# Mutating a minibinder against a Thermoleophilia ester cyclase

The starting design is an 80-residue helical minibinder that sits against an ester cyclase from Thermoleophilia, using its first and fourth helices. All structures and outcomes here are computed, with each effect judged by comparing scores for predicted interfaces rather than by experiment.

Target: MTPDQMRAFARERVEALFNRGELDRIPEFVTDDFVNHEAWEGEDPGVEGFRIRMRRLHDAFSGLHMDVHEMIAEGDLVAYRAELSGVHSGELLGIPPTGRPFHAQQMHMLRVRDGRASEHWATRDDLGMLLQLGVVSPPGTE

Starting binder: MSIADAVLYIMIYPRALSGGDAKTLMKEFKVDTADELVDKIFDELKEEVKKADPQKKAVLSILLKQFKNEKDRKKAYLNQ

Predicted starting complex, target first:
Amino acid sequence: MTPDQMRAFARERVEALFNRGELDRIPEFVTDDFVNHEAWEGEDPGVEGFRIRMRRLHDAFSGLHMDVHEMIAEGDLVAYRAELSGVHSGELLGIPPTGRPFHAQQMHMLRVRDGRASEHWATRDDLGMLLQLGVVSPPGTE
Amino acid sequence: MSIADAVLYIMIYPRALSGGDAKTLMKEFKVDTADELVDKIFDELKEEVKKADPQKKAVLSILLKQFKNEKDRKKAYLNQ
């Protein structure tokens, strides 16, 4: 893949899976041996774990949306800065819906093999999300 | 202090830890250094995730991943 093709792939992966919820297309975007290095504790880091996670996100958050900003590609890696947002309208891993919106900054990197993502890394502001949802509070606020 | 509170405290306030706050946590977790404190809290968080009720487990599982990714940076801040 050229750098332009890698960036187009990463953008369509976000559009199809996060923004349009077309989860039946997951095999188009990840390899059979895919590894999510950023799976939450207890999640399967492979393809089935990714499918379950994407379903959970869409079930927990109405209006789930990822805005992709700066994106670079070099070699077999594509990386992008993004903002994930939504409204917590459904259950998240046993956390009852709060009805609150969130906006979380994220950085993502994919390794691409055979036109599909074989690995995923990220830095996610998951703590910021939990604080915005009101599910956790800073210590000392009793 | 619960393990969740200790995790949140370190994740939110690593630069604001005074000698008193850090000493209090070290005493509570029975460790002598900031590096040991971070490692001890990580180990206890892993155990707490296994035994927590479903809602607490979900919160702690999300935090565990971020803490794991950030723990070396936390050690550096606590050792300043």

On binder helix 1, L8, Y9, M11 and I12 lie along target L127, V136, P138 and P139. Helix 4 runs from a nonpolar patch, including target L93, I95 and L130, past target W40 to the acidic E38 and E41.

## 1. I12L

Binder I12 rests against target P138. With leucine there, the design is predicted to bind more tightly and becomes the current lead. L12 keeps that contact and also reaches target L127, probably because branching farther from the backbone lets it span both residues.

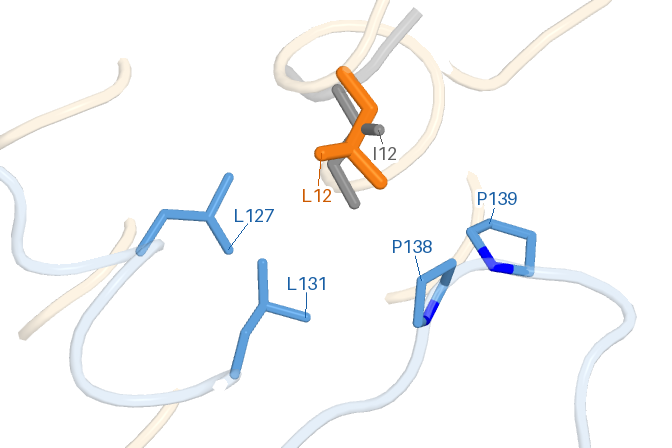
I12L near target L127, L131, P138 and P139, with the old side chain gray, the new one orange and the target blue. Only one of the repeated predictions is pictured each time, with dashes for its possible hydrogen bonds; the discussion ignores those that don't recur across predictions.

## 2. Y9F + N69Q

Binder Y9 grazes target P139, while N69 hydrogen bonds to target E38. The modelled interface deteriorates sharply, and the binder can no longer be placed reliably. A longer amide might miss E38, but the loss of the tyrosine hydroxyl could also matter.

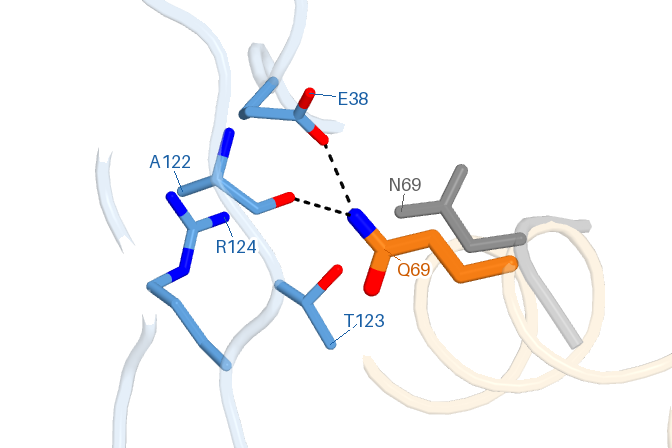
N69Q near target E38, A122 and R124.

## 3. L17K

Binder L17 sits in a loop and has no lasting contact with the target. The score is essentially unchanged, so the current lead stays. Lysine also stays clear of the target, which likely explains the indifference.

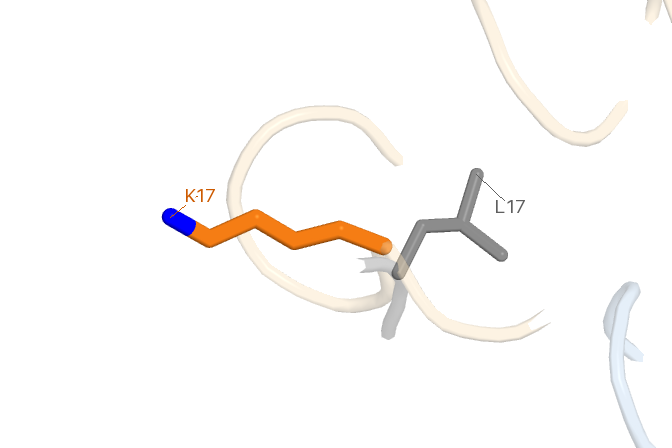
L17K, with no target residue close enough to draw.

## 4. L8P + L64K

Binder L8 lies against target V136 and P139, and L64 against target E41. This mutant is far inferior by the score, with no dependable binding position. Proline probably disrupts helix 1, although its effect cannot be separated from the lysine's.

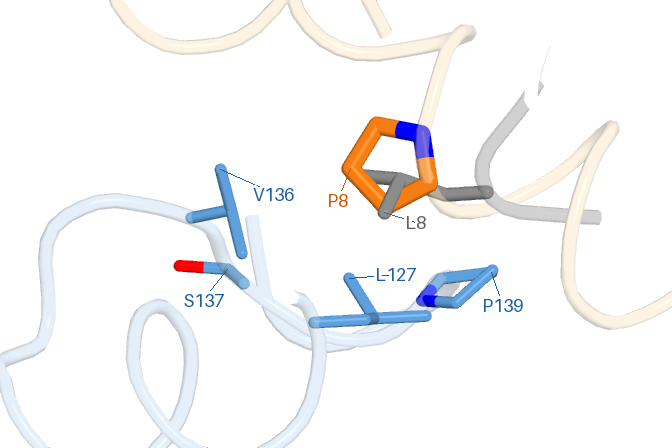
L8P near target L127, V136 and P139.

## 5. Y9R

Binder Y9 has only a glancing contact with target P139. Predicted binding is weaker with arginine, even though R9 settles against P139 and binder L8 gains target L127. The contacts don't explain the loss.

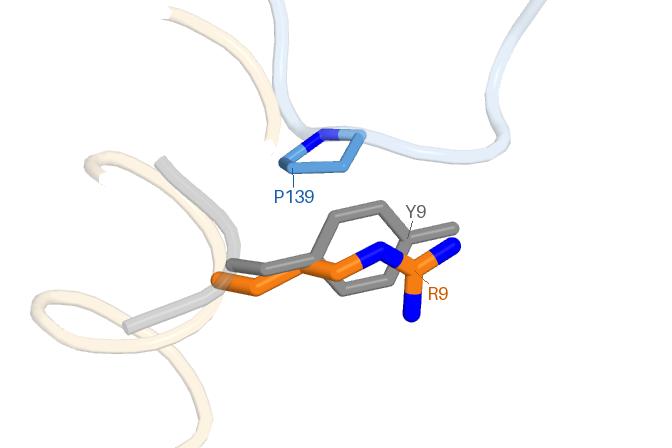
Y9R beside target P139.

## 6. L63W

Binder L63, on helix 4, nestles against target L127 and L130. The tryptophan mutant is predicted to bind much more weakly, and its placement is uncertain. The large indole ring likely cannot fit where leucine does.

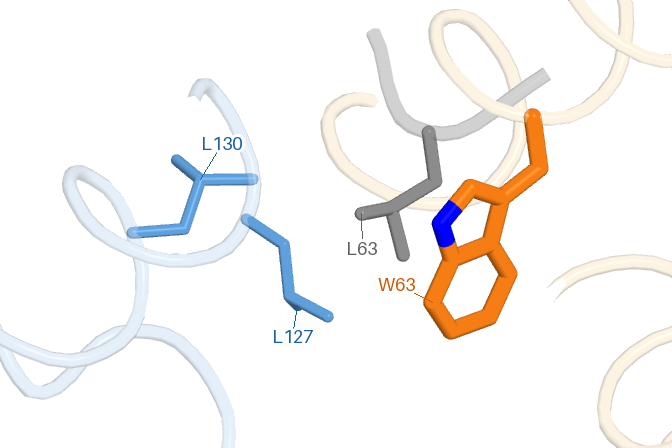
L63W near target L127 and L130.

## 7. D5S + I62K

Binder D5 brushes target P139, while I62 sits among target W40, D126 and L130. The pair is far inferior by the score and yields no reliable complex. Burying a lysine in mostly nonpolar surroundings is the likelier cause, though neither mutation is tested alone.

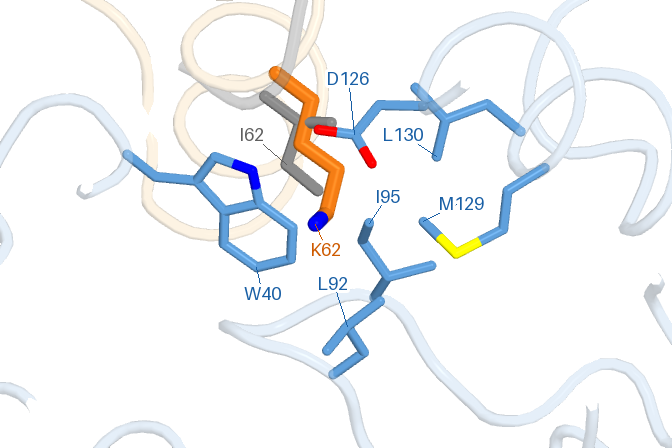
I62K laid onto the earlier design's pose, near target W40, L92, D126 and L130.

## 8. L12P + I62T

Binder L12 spans target L127 and P138, and I62 contacts target W40, D126 and L130. The modelled interface deteriorates badly, leaving the binder's position unresolved. Proline could break helix 1, and the smaller, more polar threonine could underfill its site.

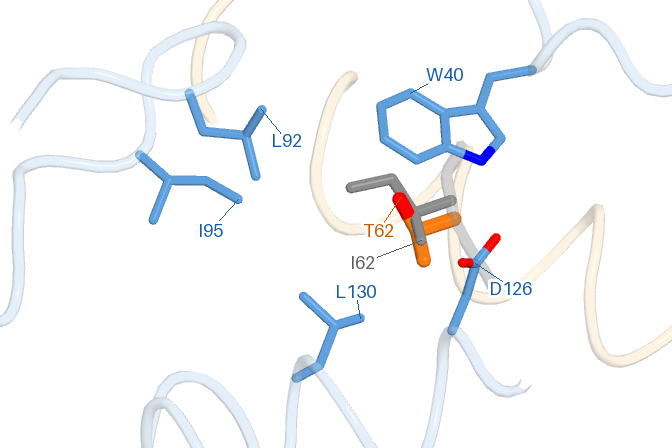
I62T laid onto the earlier design's pose, near target W40, L92, D126 and L130.

## 9. A58G + V59I

Binder A58 touches target L93 and I95, and V59 also meets I95. The modelled interface improves, and both mutations enter the current lead. G58 keeps only faint contact, while I59 holds I95 and extends to target V135. The extra carbon may fill a nonpolar gap, but the gain belongs to the pair.

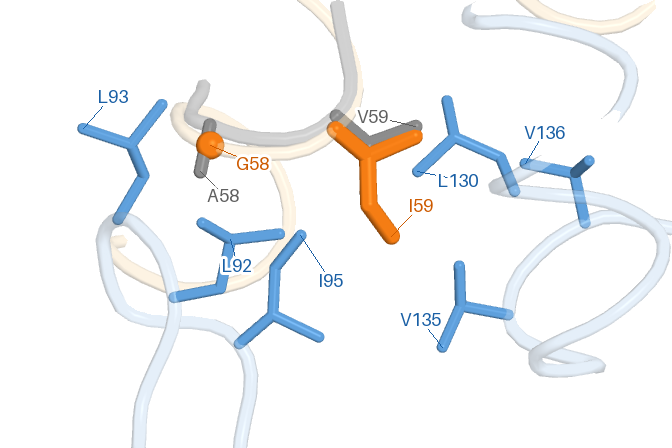
A58G + V59I near target L93, I95, L130 and V135.

## 10. P54Q

Binder P54 skims target L93 and G94. Glutamine makes no real difference to the score and is not kept. Q54 is just as peripheral, although neighbouring Q55 gains a backbone hydrogen bond to target G94 and contact with target I95.

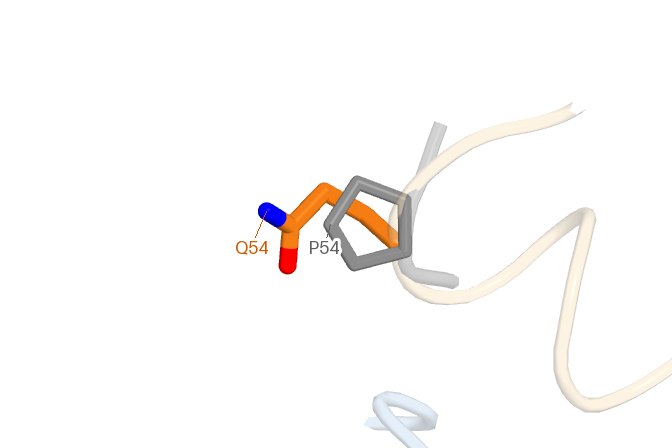
P54Q, with no target residue near enough to show.

## 11. L64A

Binder L64 leans on target E41. The alanine mutant is predicted to bind more weakly. A64 still touches E41, and binder S61 gains a backbone hydrogen bond to it. A methyl group probably covers less of the glutamate's carbon chain than leucine does.

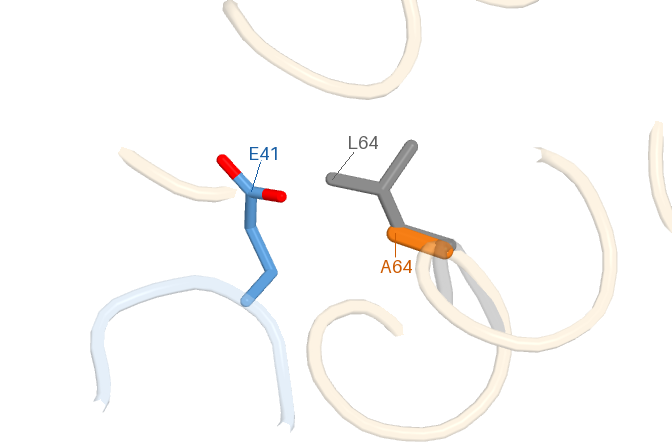
L64A beside target E41.

## 12. L12F

Binder L12 bridges target L127 and P138. Phenylalanine proves inferior by the score. F12 adds target L131 and P139, and binder Y13 also reaches P139, but binder L63 loses target L127. The ring may wedge helix 4 away, so a wider reach need not mean a better fit.

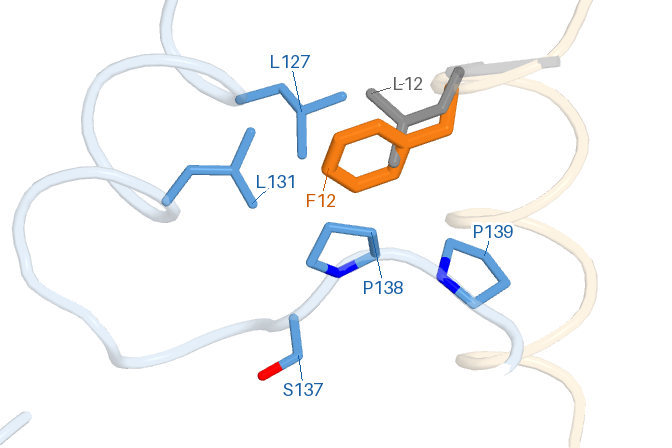
L12F near target L127, L131, P138 and P139.

## 13. M11F

Binder M11 lies against target L127. With phenylalanine, the modelled interface deteriorates. F11 meets the same residue, so the contacts offer no clear reason, though a rigid ring may adapt less well than methionine.

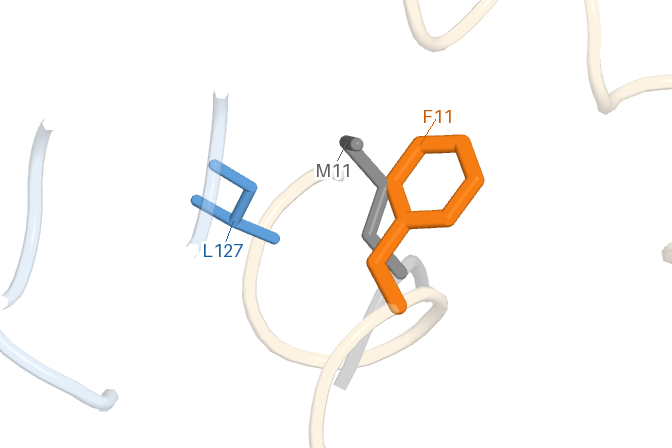
M11F beside target L127.

## 14. L17K + K68R

Neither binder L17 nor K68 touches the target consistently. This mutant is predicted to bind more tightly and becomes the current lead. R68 forms a salt bridge with target E41, K17 remains out of contact, and binder Y9 leaves target P139. Since L17K alone was neutral, arginine likely supplies the gain, with its long side chain reaching the carboxylate.

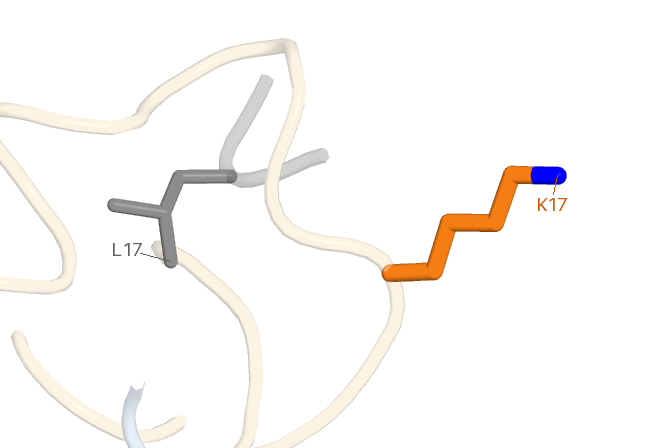
L17K with the old binder laid onto the new pose, and no target residue close enough to draw.

## 15. S61H

Binder S61 lightly touches target W40 and E41. Histidine is far inferior by the score. H61 presses against E41 and hydrogen bonds to its backbone, and binder Q66 gains side-chain contact near target L127, but binder L63 loses L127. The extra bulk may shift helix 4 out of its best position.

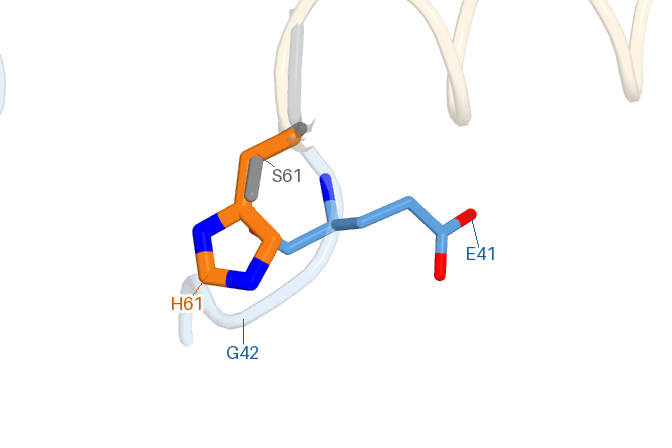
S61H near target E41 and G42.

## 16. L8P + I62Y

Binder L8 contacts target V136 and P139, while I62 is surrounded by target W40, L93, D126 and L130. Predicted binding is much weaker, and no trustworthy arrangement emerges. Proline may distort helix 1 and tyrosine may overfill its site, and either could suffice.

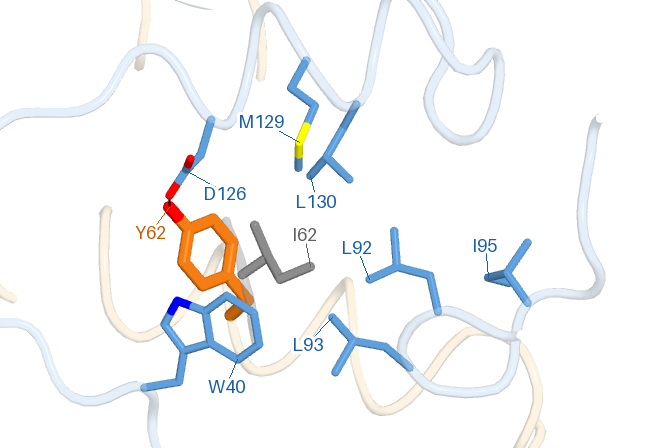
I62Y near target W40, L93, D126 and L130.

## 17. M11F + P54Y

Binder M11 touches target L127, and P54 just reaches target L93 and G94. The modelled interface deteriorates greatly. Y54 lies along target E91, L93 and G94 and hydrogen bonds to E91. Binder L8 and Q66 gain contact with target L127, and Y9 regains target P139, but F11 now only grazes L127 and binder L63 loses it. M11F was already unfavorable alone, and tyrosine may add to the cost by tilting the binder.

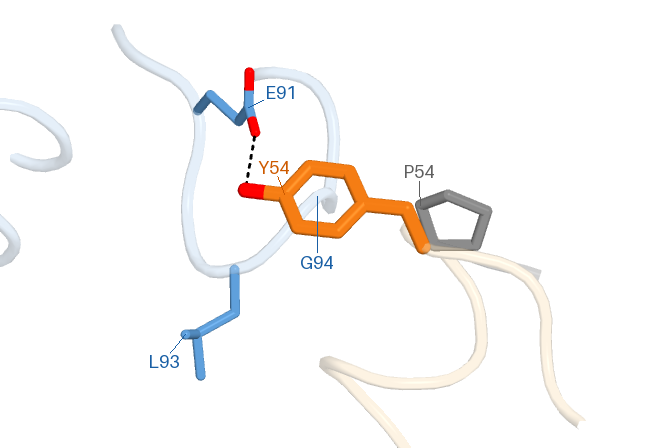
P54Y near target E91, L93 and G94.

## 18. V49I + K65N

Binder V49, on helix 3, brushes target E41. K65 forms a salt bridge with target E38, lies against target W40 and hydrogen bonds to the backbone of target H37. The double mutant is superior by the score and takes over as the current lead.

I49 sits more firmly against E41, while N65 hydrogen bonds to target E38 and R124. Binder Q55, I59 and I62 gain target I95, V136 and L92, respectively. The shorter side chain at 65 may let helix 4 settle closer, though the two mutations are not separated.

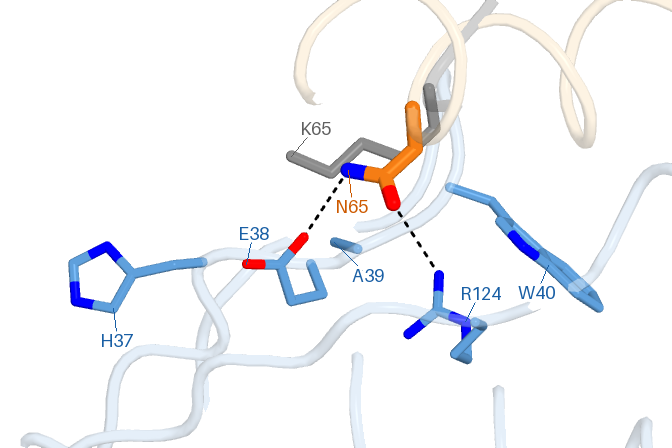
K65N near target H37, E38, W40 and R124.

## 19. A4L

Binder A4, early in helix 1, makes no persistent target contact. The leucine mutant is predicted to bind more tightly and is kept. L4 reaches target V136, and binder D5 settles against target P139. The longer side chain probably extends the nonpolar interface onto surface that alanine cannot reach.

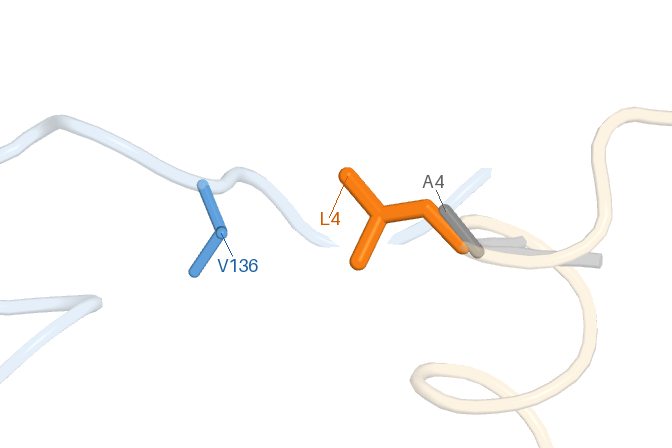
A4L beside target V136.

## What this target wants from a binder

The best design carries A4L + I12L + L17K + V49I + A58G + V59I + K65N + K68R. It is far superior to the start by the score, and its interface is predicted with confidence.

Final binder: MSILDAVLYIMLYPRAKSGGDAKTLMKEFKVDTADELVDKIFDELKEEIKKADPQKKGILSILLNQFRNEKDRKKAYLNQ

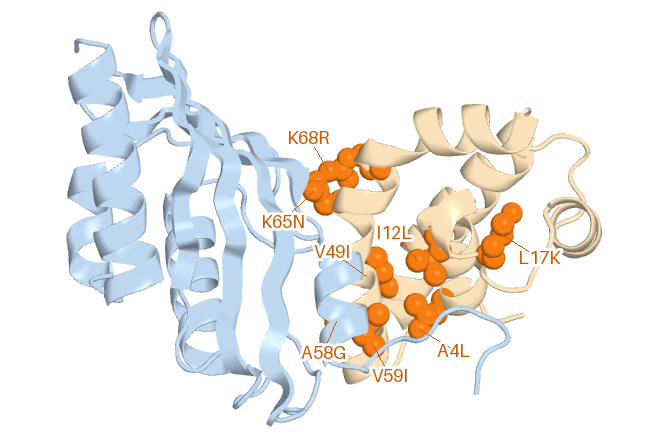
The final complex, with the target pale blue, the binder pale orange and side chains that differ from the start as orange spheres.

The predictions favor medium-sized, non-aromatic hydrophobic side chains across the main interface. On binder helix 1, L4, L8, M11 and L12 cover target L127, V136, P138 and P139. On helix 4, I59 meets target I95, V135 and V136, I62 fills the space among target W40, L92, L93, D126 and L130, and L63 rests on target L127 and L130.

At the polar end, the models favor amides. Binder Q66 hydrogen bonds to the backbone of target D126 and L127, N69 bonds to target E38, and N65 lies against E38. Near target E41, they prefer a small serine at binder position 61, leucine at 64 and probably arginine at 68. The R68 salt bridge, the N65 hydrogen bonds and the I49 contact do not persist in the final model, so those details are less certain.

The predictions argue against rings at binder positions 11, 12, 61 and 63, arginine at 9 and alanine at 64. Proline within helix 1 and lysine, threonine or tyrosine at 62 also look unfavorable, although each appears only in double mutants. Above all, the models favor preserving the fit around target L127, since the mutants that gain contacts elsewhere while pulling binder L63 off it are all predicted to bind more weakly.